Designing a nanobody against a KEOPS complex subunit

A tyrosine sits on a strand of this KEOPS complex subunit from Fervidicoccus fontis, and all three CDR loops of the starting nanobody meet at it. Just beyond it, a target loop presents a greasy leucine beside a positively charged lysine.

The target sequence: MKKLNENLFNIKADIQISLTNENLCKSIINSLVPDDLTSSPELQVKTYNLKTSILIQIVYKGINILTVRNTIEDYINSIETVINSIKGAKEKL

The starting nanobody: QVQLVESGGALVQPGGSLRLSCAASGFTSTYPIARWYRQAPGKEREWVAGMFTSTGETSYEDSVKGRFTISRDDARNTVYLQMNSLKPEDTAVYYCNVQDYDDYWGQGTQVTVSS

Co-folded model of the target and the binder:
């Protein structure tokens, strides 16, 4: 039997997003799906905020590094959706 | 076992300076965010300053911008709040907050700014 079940990767990724609008920051942090959730034993994601900045911390211990890339893409897409939703609302005023 | 120990609170005159320290122990890894809060008698606890420890980005409540500086010494695993140009309205108990998956709080240290 091969011993391929052990973690090949031990990855920590920090993504900081700096904004100028506190309400936008709150809207983004409230919309992000995983918050203290364990989506799997291998992947943990936690988001933190300061007044106008967001830190997304991804901790991955597993064998498939593409999980990290896909997680980052999902977060970026979610943030873009919130920003576009807010822009649309402001334009109708 | 995680512990946060604040120190440096004192009685100072208006215009004075003070440095608060928050020594963190029992963490197995670096914590991503550190914050200072304060609570004056009869008021709600309010956020004062914060930093992302991984990137070094800082943020401040408007009334303390330019007067207070949050910083961290990685070697001592200690977070600081440098307070300059202190005013009577800065009088409060100051609390250190550190967060990873859990929130950790110190016991508080009293700062009194009075003539």
């Amino acid at each position: 039997m091969k011993k391929l079940n052990e973690n090949l990767f031990n990855i920590k990724a920090d993504i900081q997003i700096s904004l100028t609008n506190e309400n936008l920051c709150k809207s983004i942090i409230n919309s992000l799906v995983p918050d203290d959730l364990t989506s799997s034993p291998e992947l943990q994601v936690k988001t933190y905020n300061l007044k106008t900045s967001i830190l997304i911390q991804i901790v991955y211990k597993g064998i498939n590094i593409l999980t990290v890339r896909n997680t980052i893409e999902d977060y970026i897409n979610s943030i873009e959706t919130v920003i576009n939703s807010i822009k649309g609302a402001k334009e109708k005023l | 076992q995680v512990q946060l120990v604040e120190s440096g609170g004192a009685l100072v005159q208006p215009g004075g300076s003070l440095r608060l320290s928050c020594a963190a122990s029992g963490f197995t890894s670096t914590y991503p965010i550190a914050r200072w809060y304060r609570q004056a008698p009869g008021k709600e606890r309010e956020w004062v300053a914060g930093m992302f420890t991984s990137t070094g980005e800082t943020s401040y409540e408007d009334s303390v911008k330019g007067r207070f500086t949050i910083s961290r010494d990685d070697a001592r695993n200690t977070v600081y709040l440098q307070m300059n140009s202190l005013k009577p309205e800065d009088t409060a108990v100051y609390y250190c907050n550190v967060q990873d998956y859990d929130d950790y709080w110190g016991q508080g240290t009293q700062v009194t700014v009075s003539s």

Every structure and outcome here is a computed prediction, with no binding measurement behind it. Residues are numbered sequentially along each chain, without an antibody numbering scheme.

The tyrosine is the target's Tyr48, and the binder's Pro32, Ile33, Phe52 and Gln99 all lie against it. Each mutant is made from the working design, the best so far, and compared with it. Mutations are always in the binder.

The first mutant combines P32K in CDR1 with Q99R in CDR3, and the predicted outcome is a loss of binding. Both original residues rest on the target's Tyr48, and the mutant cannot be placed reliably. Long, positive side chains may sit badly near the target's Lys46, though either mutation could be responsible.

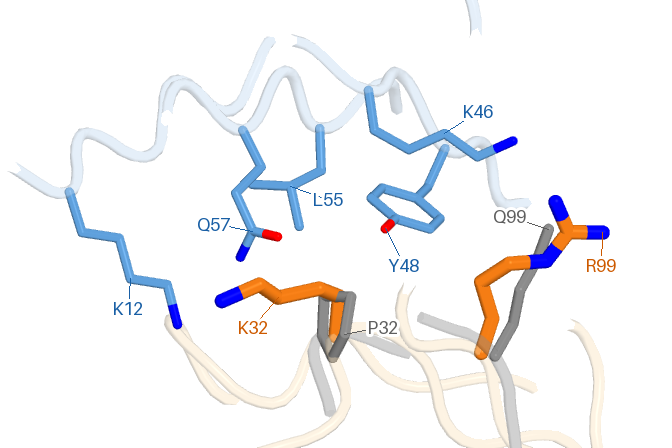
P32K and Q99R are overlaid on the earlier pose near the target's Lys46, Tyr48 and Gln57, with old side chains gray, new ones orange and target residues blue. In every panel, a dashed line is a polar contact in that particular model; the text follows the consensus of the predictions, so the two can differ.

If G50D and T58Y are tested together, they should come out behind the working design. These CDR2 positions only graze the target's Leu50 beforehand, and no dependable pose emerges afterward. An added charge or a bulky ring may disturb the loop, but such faint contacts explain little.

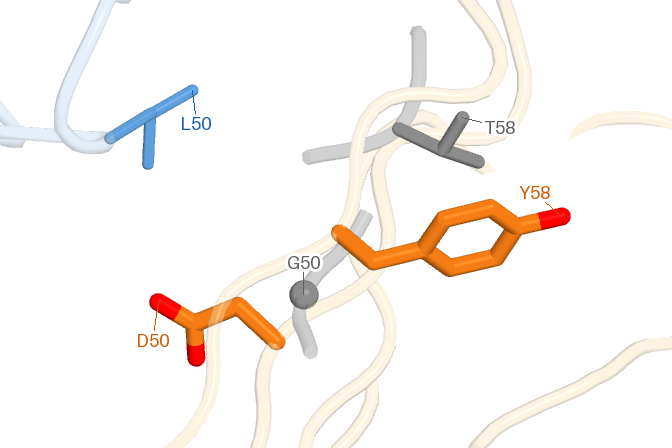
G50D and T58Y are shown beside the target's Leu50.

The R35S mutant, in CDR1, looks like neither a better nor a worse binder in the prediction. Arg35 brushes the target's Asn49, and serine brushes Leu50 instead. The binder's Tyr60 gains a backbone hydrogen bond to the target's Lys51, while its Ser59 slips off Leu50. The working design keeps its arginine.

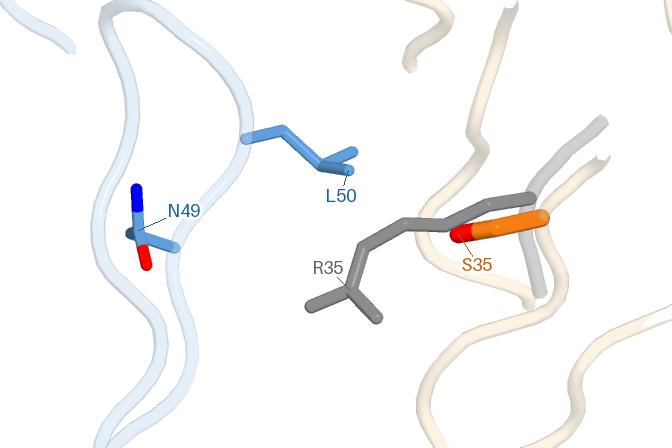
R35S is shown with the target's Asn49 and Leu50.

With I33P in CDR1 and F52G in CDR2, the binder is expected to hold the target more loosely. Ile33 lies against the target's Tyr48 and Leu50, while Phe52 covers Gln16, Tyr48 through Leu50, and Ser53 through Leu55. The mutant finds no convincing position. Glycine removes the whole ring, a likely cost, although proline could also distort CDR1.

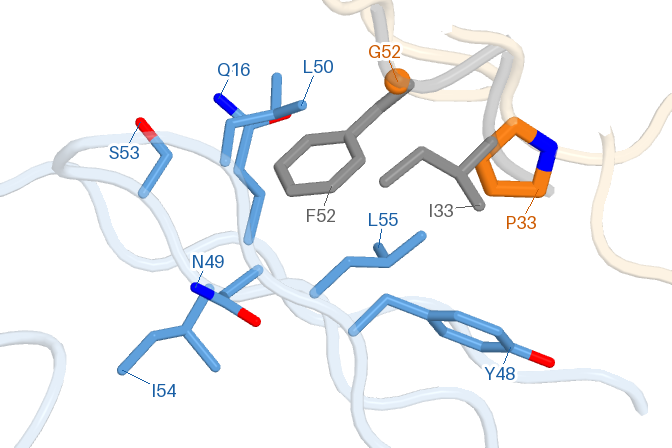
I33P and F52G are overlaid on the earlier pose among the target's Gln16, Tyr48, Leu50 and Leu55.

For F52N with Q99E, affinity is estimated to be lower than the working design's. The binder gives up the broad Phe52 contact and alters a CDR3 neighbor of the target's Tyr48, leaving its placement uncertain. Small, polar asparagine seems a poor cover for a largely hydrophobic patch, but the two effects cannot be separated here.

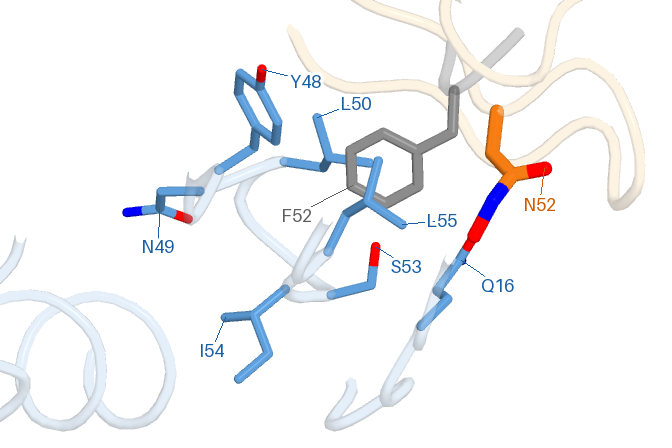
F52N is shown with the target's Gln16, Tyr48, Leu50 and Leu55.

The computed outcome of I33F alone is a loss of binding. Isoleucine fits against the target's Tyr48 and Leu50, whereas phenylalanine yields no trustworthy pose. Both are hydrophobic, so shape is the likelier issue: a rigid ring may not fit where a compact, branched side chain does.

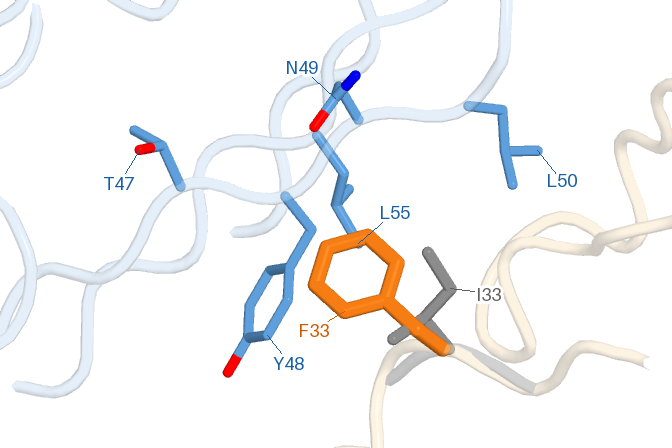
I33F is overlaid on the earlier pose near the target's Tyr48, Leu50 and Leu55.

If D100E and Y101F are tested together in CDR3, they should come out ahead of the working design. Asp100 makes a backbone hydrogen bond to the target's Tyr48, which Glu100 scarcely reaches, and Phe101 now supplies such a bond. Without its hydroxyl, the ring trades a hydrogen bond to the target's Gln44 for packing against it, and stays on Lys46. The loop appears to settle differently, and both mutations enter the working design.

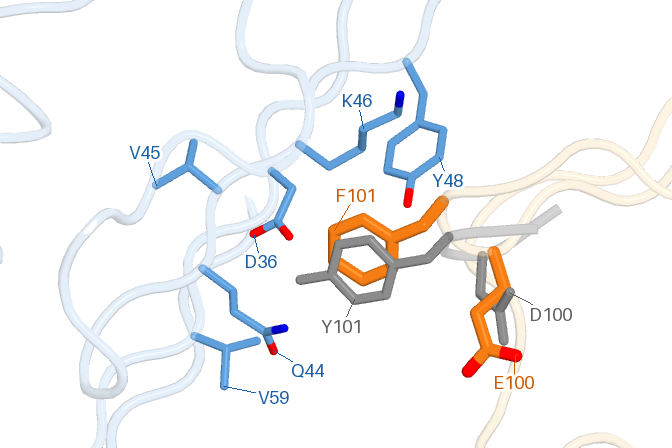
D100E and Y101F are shown with the target's Gln44, Lys46 and Tyr48.

The mutant pairing F52A with Q99E looks like a far worse binder in the prediction. In place of the Phe52 contacts around the target's Leu50 and the Gln99 contact with Tyr48, there is no reliable pose. Alanine is hydrophobic but presumably much too small to replace the ring, though again it is not tested alone.

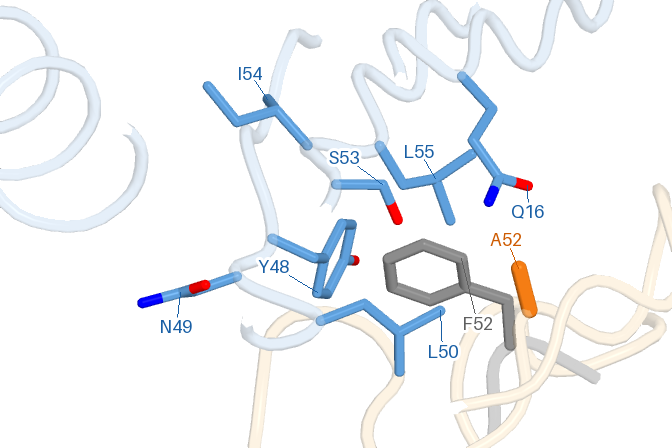
F52A is shown with the target's Gln16, Tyr48, Leu50 and Leu55.

With Q99D, the binder is predicted to hold the target about as before. Glutamine rests on the target's Tyr48, while the shorter aspartate finds no lasting partner, and the binder's Phe101 loses its backbone hydrogen bond to Tyr48. The contacts do not explain why this costs so little. The mutation is left out, but it shows that an acid is tolerated here.

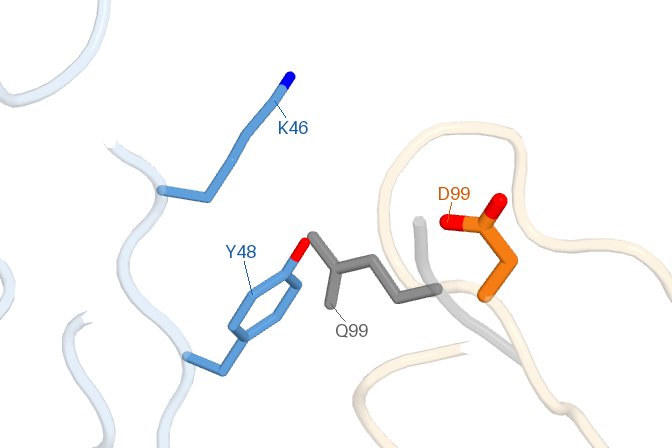
Q99D is shown near the target's Lys46 and Tyr48.

For P32M with E100I, affinity is estimated to be far lower than the working design's. Pro32 sits on the target's Tyr48 and Glu100 only skims it, and the mutant has no well-defined placement. Both replacements tried for Pro32 fare poorly, hinting that its rigid ring shapes CDR1, but each comes with a second mutation.

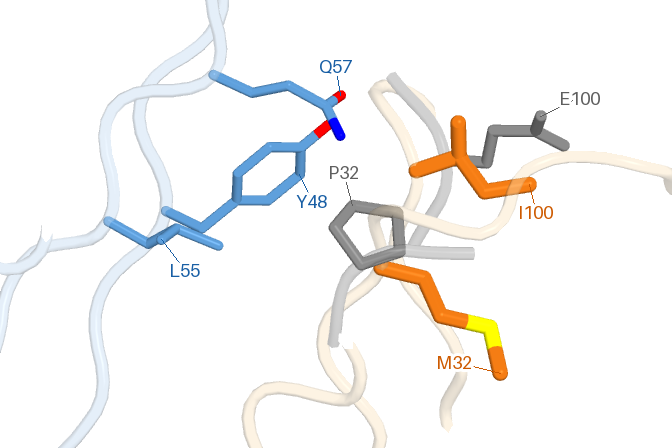
P32M and E100I are overlaid on the earlier pose near the target's Tyr48, Leu55 and Gln57.

The predicted outcome of F52S with E57L, both in CDR2, is a large loss of binding. Serine removes the central ring, and leucine cannot make the hydrogen bonds that Glu57 forms with the target's Gln16 and Ser53. No credible pose remains, and either loss could matter.

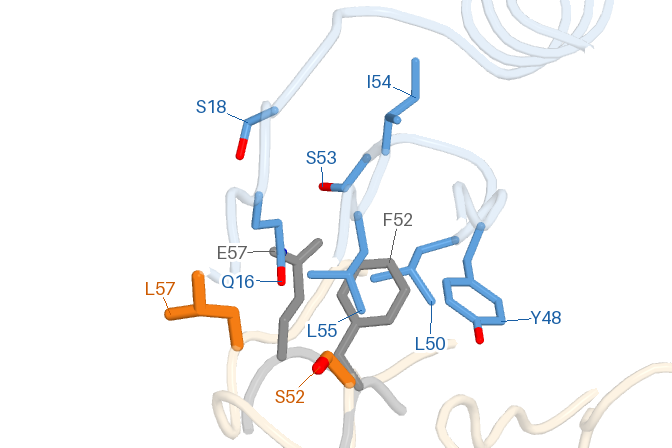
F52S and E57L are shown with the target's Gln16, Tyr48, Leu50 and Ser53.

If S59D is tested, it should come out ahead of the working design. Ser59, in CDR2, simply leans on the target's Leu50. Aspartate keeps that contact, adds packing against Lys51, and hydrogen bonds to the backbone of Lys51 and Thr52. A short carboxylate is well suited to accepting bonds from a loop's backbone NH groups, which probably explains the gain. Farther off, the binder's Phe101 picks up the target's Thr38. S59D joins the working design.

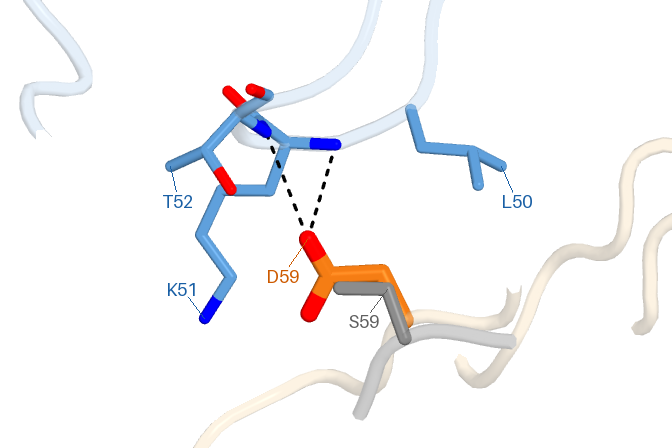
S59D is shown with the target's Leu50, Lys51 and Thr52.

The CDR3 mutant combining Q99E with E100D looks like a better binder in the prediction. Glu99 still lies on the target's Tyr48, as glutamine does, and adds a salt bridge to Lys46. Position 100, back to its original aspartate, goes from skimming Tyr48 to hydrogen bonding with the target's Gln57. The binder's Phe101 also spreads onto Val45, Gln57 and Val59 of the target.

The credit cannot be divided, and both mutations are carried forward. Since Q99E also appears in the weaker F52N and F52A mutants, losing Phe52 now seems the likelier cause of those results.

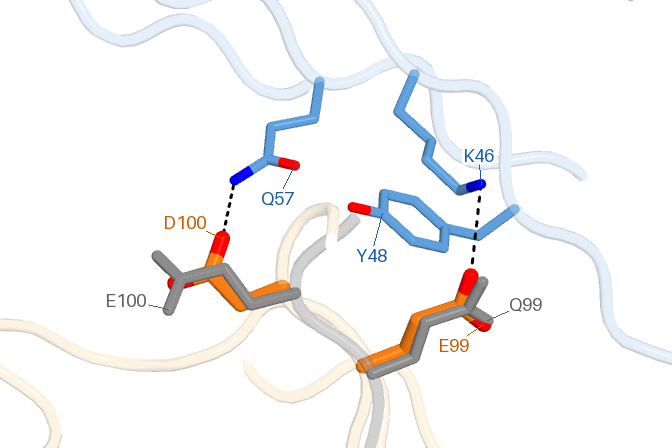
Q99E and E100D are shown with the target's Lys46, Tyr48 and Gln57.

With T30Y in CDR1, the binder is expected to hold the target much as before. Threonine just reaches the target's Lys12, while the longer tyrosine hydrogen bonds to Asp14. Meanwhile the binder's Asp59 loses its bond to the backbone of the target's Thr52, so the changes may cancel. Thr30 stays.

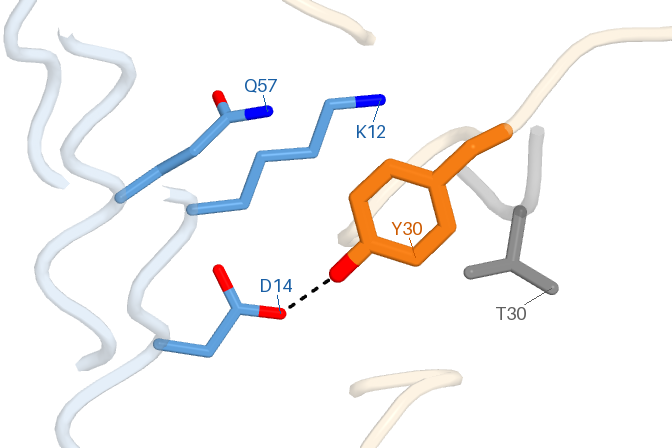
T30Y is shown with the target's Lys12, Asp14 and Gln57.

For M51W in CDR2, affinity is estimated to be lower than the working design's. Methionine and tryptophan both make only glancing contact with the target's Leu50, and the binder's Glu57 stops packing against the target's Ser53. The extra bulk gains no contact and may nudge the loop out of place.

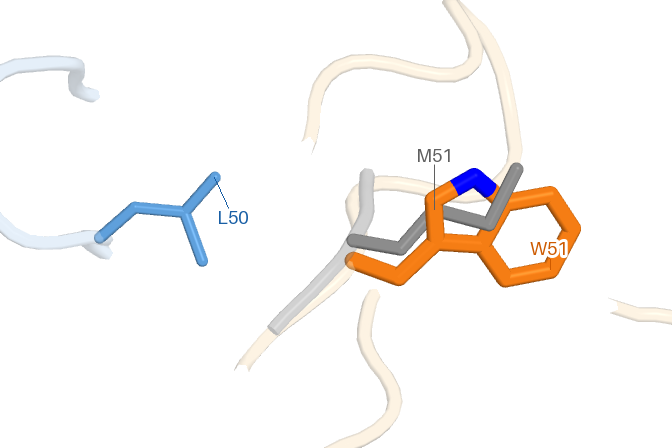
M51W is shown beside the target's Leu50.

The computed outcome of E99D with F101Y is a loss of binding. Asp99 preserves the salt bridge to the target's Lys46 and the packing on Tyr48. Tyr101 keeps Gln44 and Lys46 but loses Val45, Gln57, Val59 and the backbone bond to Tyr48, and the binder's Asp100 lets go of Gln57. The hydroxyl may be unwelcome near the valines. The shorter acid could contribute too, since Q99D earlier cost the same backbone bond.

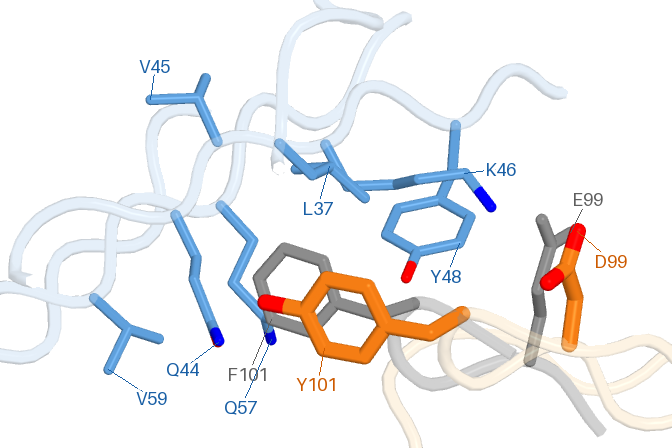
E99D and F101Y are shown with the target's Gln44, Val45, Lys46, Tyr48, Gln57 and Val59.

If D100N is tested, it should come out level with the working design. Asparagine makes a hydrogen bond to the target's Gln57 just as aspartate does, suggesting that a short polar side chain matters more here than charge. Asp100 is retained.

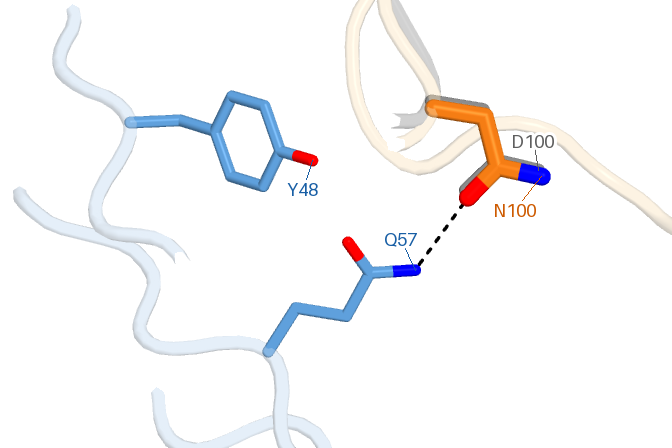
D100N is shown with the target's Tyr48 and Gln57.

The T58S mutant, in CDR2, looks neither stronger nor weaker in the prediction. Either side chain only grazes the target's Leu50. The binder's Glu57 gains a hydrogen bond to the target's Ser18 but loses packing on Gln16 and Ser53, and its Ser54 loses the bond to Asp14. This polar edge seems able to rearrange at little cost, and Thr58 remains.

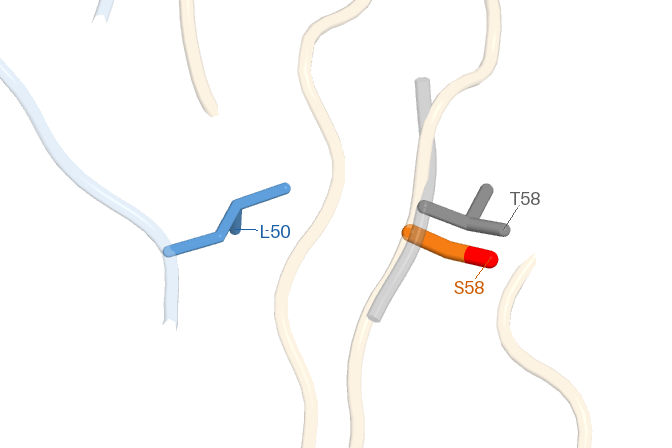
T58S is shown beside the target's Leu50.

The best design overall differs from the start by S59D, Q99E and Y101F. It is predicted to bind far better than the starting nanobody, with moderate confidence in the modelled interface.

The final sequence: QVQLVESGGALVQPGGSLRLSCAASGFTSTYPIARWYRQAPGKEREWVAGMFTSTGETDYEDSVKGRFTISRDDARNTVYLQMNSLKPEDTAVYYCNVEDFDDYWGQGTQVTVSS

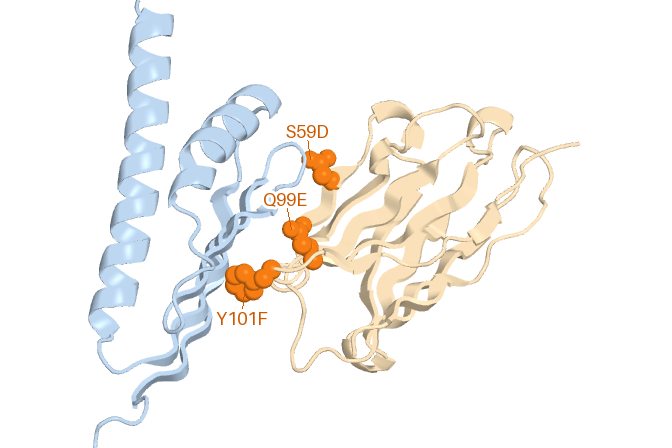
The final complex shows the target in pale blue and the binder in pale orange, with side chains that differ from the start as orange spheres.

The predictions favor a binder that surrounds the target's Tyr48 and Leu50 with well-fitting hydrophobic side chains: Pro32, a compact Ile33 and the broad ring of Phe52. At the neighboring target loop, they favor Asp59 bonding to the backbone of Lys51 and Thr52, while the framework's Trp47 and Asp62 engage Lys51. The binder's Ser54, Thr55 and Glu57 supply hydrogen bonds to the target's Asp14, Gln16 and Ser53.

In CDR3, the favored combination is a glutamate at 99 pairing with the target's Lys46, an aspartate or asparagine at 100 for Gln57, and a phenylalanine at 101 lying across Gln44, Val45, Lys46 and Val59. The predictions argue against added bulk at binder positions 33 and 51. On the less direct evidence of paired mutations, they also discourage shrinking Phe52, replacing Pro32, or putting positive charge near the target's Lys46.